A binder at this site had to solve two chemical problems at once: satisfying the backbone hydrogen bonds of an exposed strand edge, and covering an adjoining helix and loop that mix histidines with aliphatic and charged side chains. The target was a BolA family transcriptional regulator from a Marinimicrobia bacterium, and the binder was a nanobody.

Target: MKTFEEILQKLKDHFIDGQVDLENTSSQHMGHNHSGMHLKATICYDGFKGKSTLDCHRMVHNVLKDEIGREIHAITIHTSHNE

Starting nanobody: EVQLVESGGGVVQPGGSLRLSCAASGFTDNINDMYWYRQAAGIERELIAAIHDDGDIYYVDSVKGRFTISRDNSENTMYLQMNSLRAEDTGLYYCARLQLPRRGSEALFELIWGQGTLVTVSS

Backbone model:
């Protein structure tokens, strides 16, 4: 089971030279007695250029495949790239 | 509009077998990660098995070798074959599926839960 910091590092390791912000939002969730994390990730990454938003979200899912549904019970993902 | 319906729970003796089913409907996204959780009395809901969209499978150590997760994509149905059942396997078994509602450049990955099906292992 990965910690919040390990998940942040995993995102940073994949999205090299990108801007990666990760926020723990678990205190804002109804049913907060669950052990899983509720997160918000904001990722600005040049490798998103030319990709559909769905493909960008799939790239992030692929990075966190082993954590979503396990350590991560909900995650909001915002993707962008610099022009 | 999205729905998960579990079935197949029941009462069984130790050493027995049950097969759980989870029928999914109304999901429109293409990421089909699905999960089995269980909740025993006095314990938080725990993940016991997962089958990912790419076919990778996970089991918690306590069920490895006894439980088998599988999925029939043509019927949108996931299964959990439970063999060699023990008293500690007693609990409410939940199906869950990842949902991906999206708005512009933002997406929420969240679990959608079924209502649960009860498994009781007793002499």
């Amino acid at each position: 089971m990965k910690t919040f910091e390990e998940i942040l590092q995993k995102l940073k390791d994949h999205f090299i030279d990108g801007q990666v912000d990760l926020e723990n939002t678990s205190s804002q969730h109804m049913g907060h007695n669950h052990s899983g994390m509720h997160l918000k990730a904001t990722i600005c990454y040049d490798g998103f250029k030319g990709k559909s938003t769905l493909d960008c979200h799939r790239m992030v899912h692929n990075v966190l495949k082993d954590e979503i549904g396990r350590e991560i019970h909900a995650i909001t993902i915002h993707t962008s790239h610099n022009e | 509009e999205v729905q998960l319906v579990e079935s197949g729970g029941g009462v069984v003796q130790p050493g027995g077998s049950l097969r759980l089913s989870c029928a999914a409907s109304g999901f429109t996204d293409n990421i089909n990660d699905m999960y089995w959780y269980r909740q025993a009395a006095g314990i938080e809901r725990e993940l016991i098995a997962a089958i990912h969209d790419d076919g990778d499978i996970y089991y918690v150590d306590s069920v490895k070798g006894r439980f088998t997760i599988s999925r029939d994509n043509s019927e949108n149905t996931m299964y959990l074959q439970m063999n060699s059942l023990r008293a500690e396997d007693t609990g409410l078994y939940y199906c869950a599926r990842l949902q991906l509602p999206r708005r512009g450049s933002e997406a929420l990955f969240e679990l959608i839960w079924g209502q649960g099906t009860l498994v009781t292992v007793s002499s």

All structures and effects came from computation, and none was measured experimentally. Numbering is sequential along each chain, and residues belong to the nanobody unless labelled as the target's. Each mutant was compared with the parent, the best design up to that point.

## Mutant 1: L108N

L108 in CDR3 lay against target strand residue T76. Asparagine was predicted to be harmless but no improvement, and was not kept. It added a hydrogen bond to that threonine, perhaps offset by contacts lost at S105 and L111.

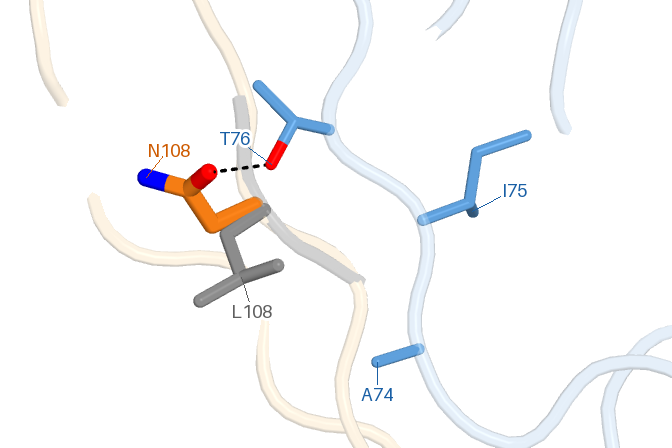
L108N beside target A74, I75 and T76, with the old side chain gray, the new one orange and target residues blue. The close-ups each come from a single predicted structure, whose polar contacts are dashed; the text counts only contacts that most of the models share.

## Mutant 2: L100Y+R102P

In CDR3, L100 only grazed target L54, while R102 rested on target helix residues L54 and H57. The pair was predicted to stabilize the complex, and this mutant became the parent. Y100 covered both helix residues and hydrogen-bonded to the histidine, whereas P102 made no lasting contact. Tyrosine's ring and hydroxyl plausibly suited this partly polar patch, although neither edit was tested alone.

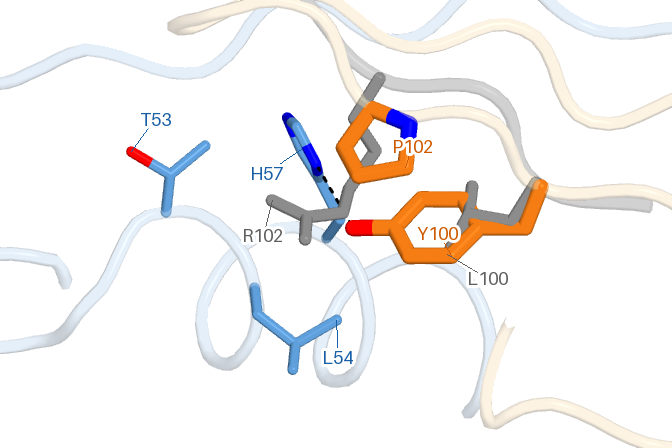
L100Y+R102P with target T53, L54 and H57.

## Mutant 3: Y35V

Y35 in CDR1 touched target G69 and hydrogen-bonded to the backbone of target I68. Predicted affinity was higher with valine, which was carried forward. V35 kept only the glycine contact, but framework Y37 gained a hydrogen bond to the backbone of target R70. The smaller residue may have let this target loop settle differently.

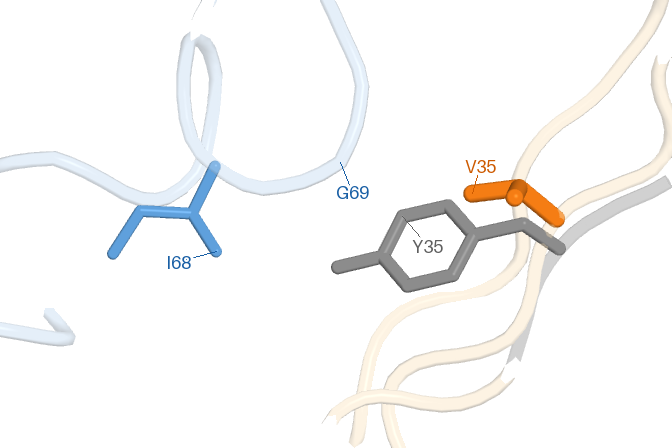
Y35V beside target I68 and G69.

## Mutant 4: L111I

L111 in CDR3 contacted target G69 and H73, pairing with the histidine backbone to backbone. Isoleucine was predicted to be very harmful and was dropped. No reliable bound arrangement emerged, so contacts could not explain this uncertain result.

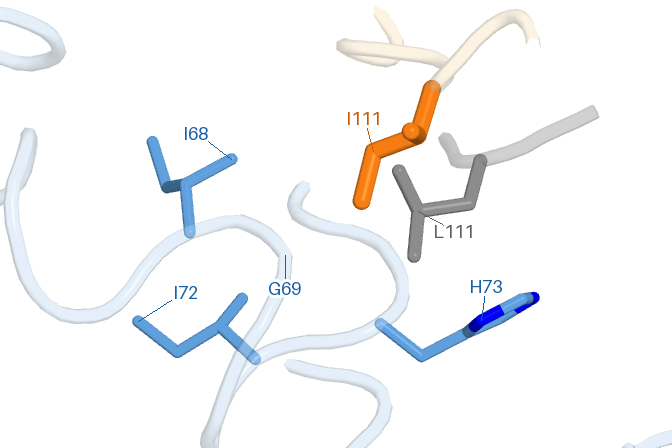
L111I near target G69 and H73.

## Mutant 5: D33T

D33 in CDR1 formed a hydrogen bond with target helix residue H61. Predicted affinity was much lower with threonine, so the parent stood. T33 had no stable partner, and Y37, H52 and E106 also lost interactions. The carboxylate probably suited the histidine better than a neutral hydroxyl and helped position the nanobody.

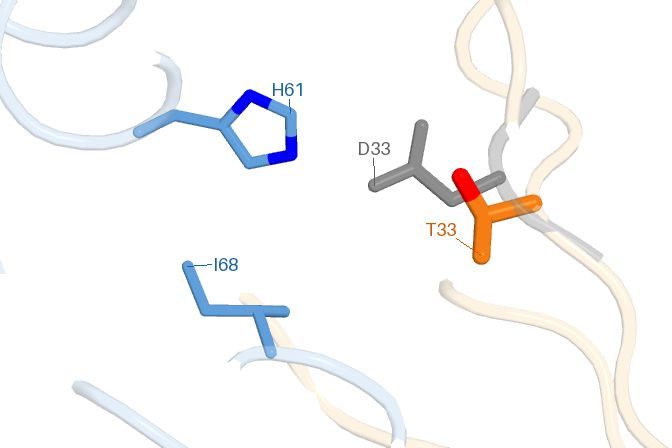
D33T with target H61 and I68.

## Mutant 6: E106D

In this parent, CDR3 residue E106 made a salt bridge to target K40 and lay across target T76 and H78. The edit was predicted to destabilize the complex and was rejected. D106 hydrogen-bonded to target H78, but the salt bridge disappeared, as did bonds from S105 to target H78 and T79. Drawing the charge nearer the backbone may have shifted the loop.

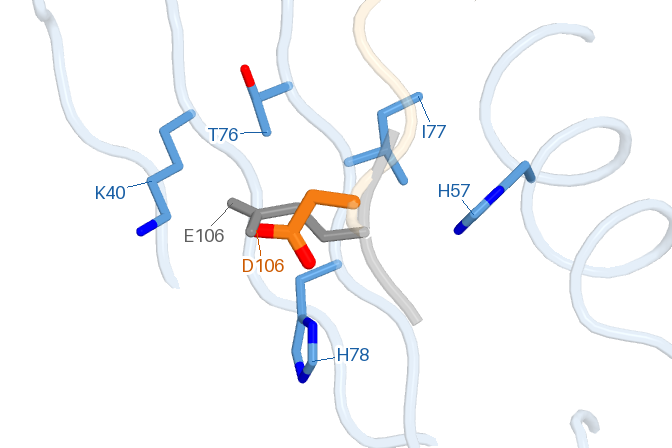
E106D near target K40, T76 and H78.

## Mutant 7: V35Y+P101R

V35 touched target G69, and P101 in CDR3 had no consistent target contact. Together the edits were predicted to be helpful, and both were kept. Y35 recovered its bond to the backbone of target I68, while R101 found no steady partner. This parent differed from mutant 2 only by P101R, which points to that edit as useful, though direct contacts did not show why.

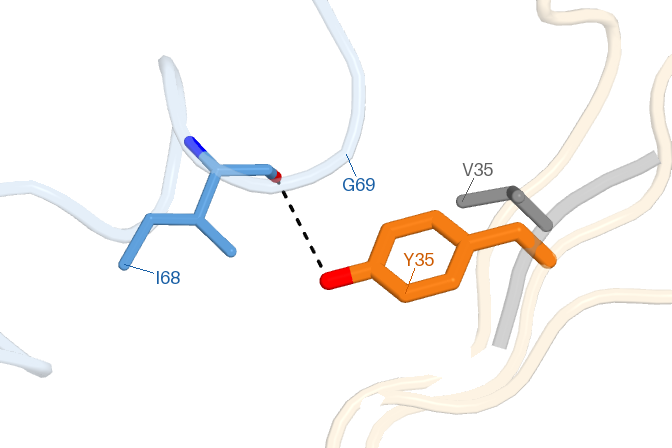
V35Y beside target I68 and G69.

## Mutant 8: L111I

L111 still contacted target G69 and H73, now in a parent carrying Y35 and R101. Here isoleucine was predicted to be harmless, though it was not adopted. It preserved both contacts and the backbone bond. The contrast with mutant 4 suggests that tolerance depended on the surrounding sequence, or that the earlier prediction was unreliable.

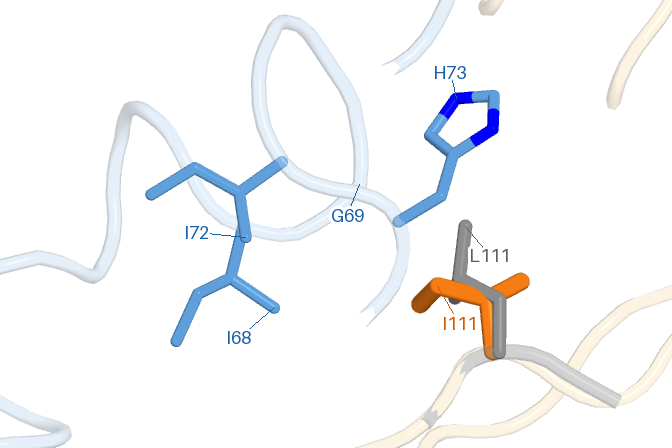
L111I with target I68, G69, I72 and H73.

## Mutant 9: H52L

H52 in CDR2 leaned on target helix residue K65. Predicted affinity hardly changed, and histidine stayed. L52 only brushed the lysine, and D56 stopped packing against it, suggesting that close packing there contributed little.

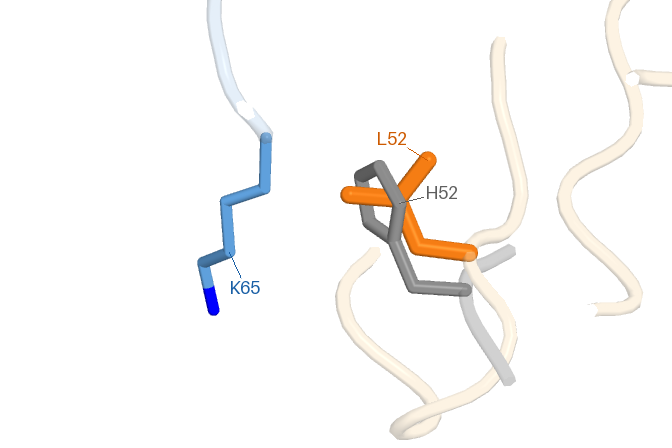
H52L beside target K65.

## Mutant 10: P102L

P102 made only glancing contact with target H57. Leucine was predicted to be neutral and was not retained. It merely skimmed target T53 and H57, consistent with a peripheral position. S105 lost bonds to target H78 and T79, and F109 left target H57, without evident cost.

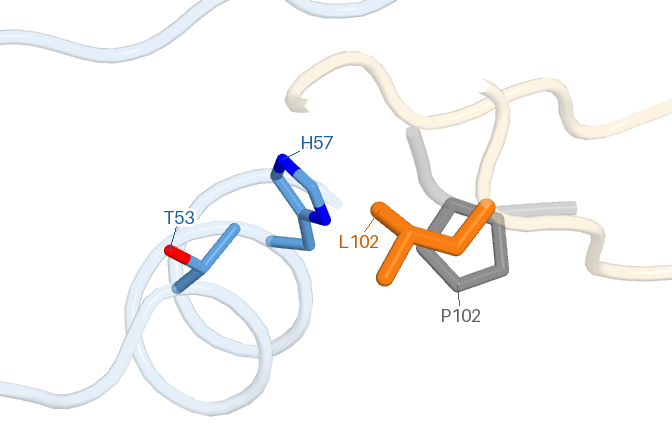
P102L near target T53 and H57.

## Mutant 11: Y58D+A107H

Y58 in CDR2 lay against target R70, while A107 in CDR3 touched target H57 and paired with the backbone of target I77. The edits were predicted to destabilize the complex severely and were discarded. H107 kept alanine's contacts and reached target T53, but D58 sat near the like charge of target D66. I31, Y35 and D56 also lost interactions. Repulsion and lost aromatic packing were plausible causes, though crowding by H107 could not be excluded.

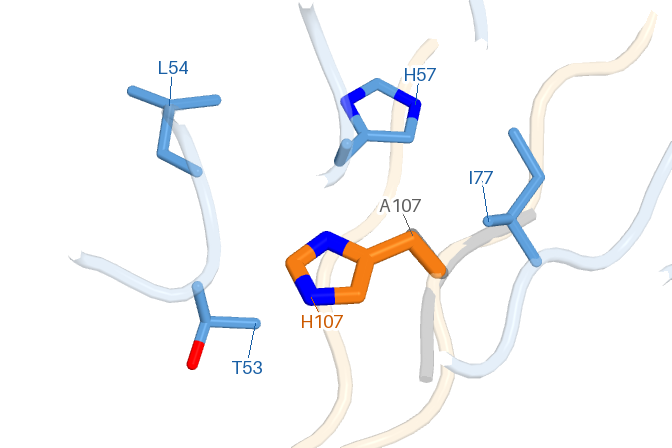
A107H with target T53, H57 and I77.

## Mutant 12: D56A+S105R

D56 in CDR2 formed a salt bridge with target K65. S105 in CDR3 hydrogen-bonded to target H78 and, through its backbone, to target H57 and T79. Predicted affinity was about equal, leaving the parent in place. A56 gave up the salt bridge, while R105 kept the backbone bonds and lay along target H78 and T79. Either that bridge was dispensable or the new packing compensated.

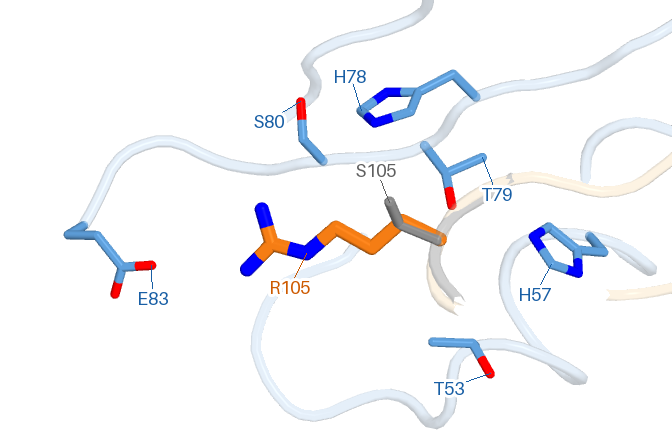
S105R near target H57, H78 and T79.

## Mutant 13: H52Y+S105G

H52 touched target K65, and S105 linked the target's helix and strand through hydrogen bonds. This pair was predicted to be harmful and was not kept. Y52 maintained the lysine contact, but G105 lost serine's bonds and only grazed the surface. Glycine's flexibility may have loosened the loop, although its effect was not isolated.

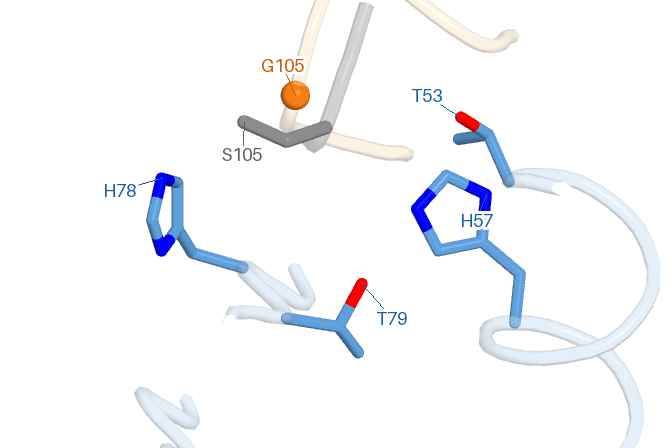
S105G with target H57, H78 and T79.

## Mutant 14: E106F+F109I

E106 now rested only on target T76. F109 in CDR3 contacted target H57, H61, I75 and I77. The combination was predicted to be harmless, and the parent remained. F106 moved onto target H78, while I109 kept target H61 and I77 and the backbone bond to target I75. A smaller hydrophobe apparently sufficed, at least alongside F106.

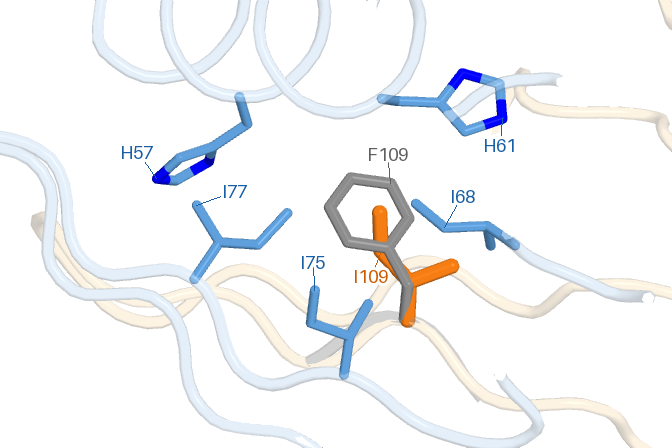
F109I among target H57, H61, I75 and I77.

## Mutant 15: Y100L+L111P

Y100 engaged target L54 and H57, and L111 held target G69 and H73. Predicted affinity was far lower, and neither edit was kept. L100 scarcely reached the helix. P111 still touched target H73 but, lacking an amide hydrogen, lost the backbone bond. Y35, E110 and W113 also lost interactions, so weakening two anchors probably unsettled the wider interface.

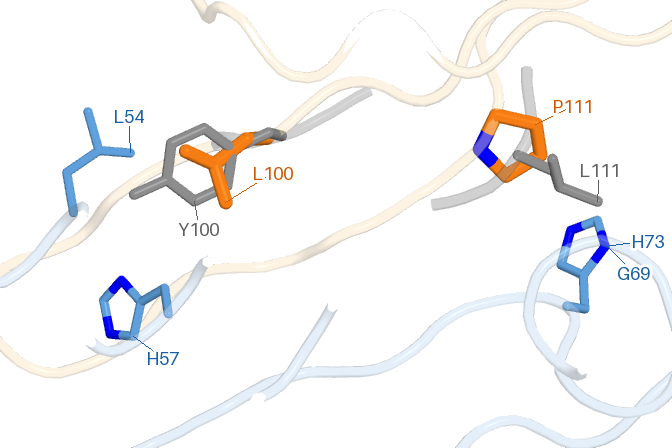
Y100L+L111P with target L54, H57, G69 and H73.

## Mutant 16: S105Y+L111H

S105 bonded to target H57, H78 and T79, while L111 met target G69 and H73. The edits were predicted to be strongly harmful and were rejected. Y105 kept backbone bonds but traded its bond to target H78 for packing. H111 shifted to target I68 and G69, and both it and W113 left target H73. Losing that anchor may have mattered, though tyrosine's bulk could also have contributed.

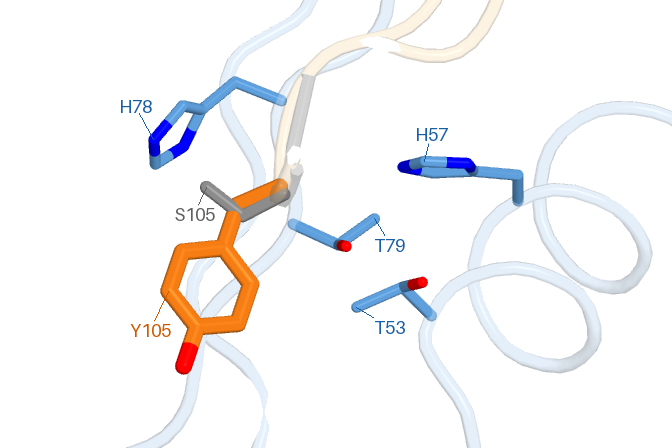
S105Y near target T53, H57, H78 and T79.

## What the predictions favored

Mutant 7 was the best overall, with far higher predicted affinity than the start. Its net edits were L100Y+P101R+R102P.

Final nanobody: EVQLVESGGGVVQPGGSLRLSCAASGFTDNINDMYWYRQAAGIERELIAAIHDDGDIYYVDSVKGRFTISRDNSENTMYLQMNSLRAEDTGLYYCARLQYRPRGSEALFELIWGQGTLVTVSS

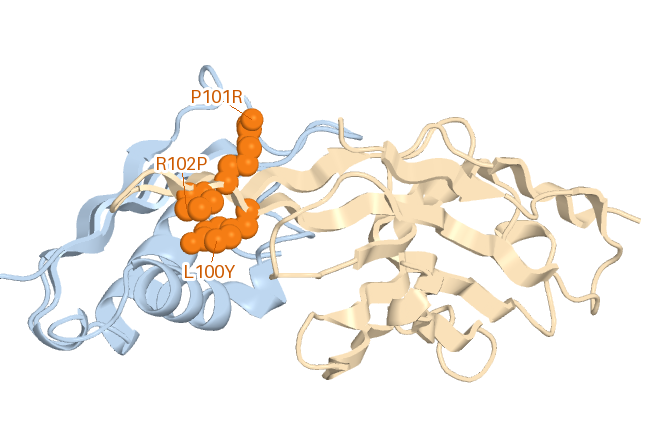
The final complex, with the target pale blue, the binder pale orange and side chains that differ from the start as orange spheres.

The predictions favored a CDR3 whose backbone at 105, 107, 109 and 111 paired with target T79, I77, I75 and H73, with hydrophobic side chains at 109 and 111. They also favored hydrogen-bonding partners for the helix histidines: D33 for target H61, and Y100, accompanied by R101 and P102, for target H57. Tyrosines at 35, 37 and 58 covered target I68 to R70, although valine also served at 35, and D54 and D56 met target K65.

Positions 52, 102 and 108 tolerated the single edits tried. The predictions argued against threonine at 33 and aspartate at 106. On the weaker evidence of paired edits, they also disfavored an acid near target D66, glycine at 105, and proline or histidine at 111.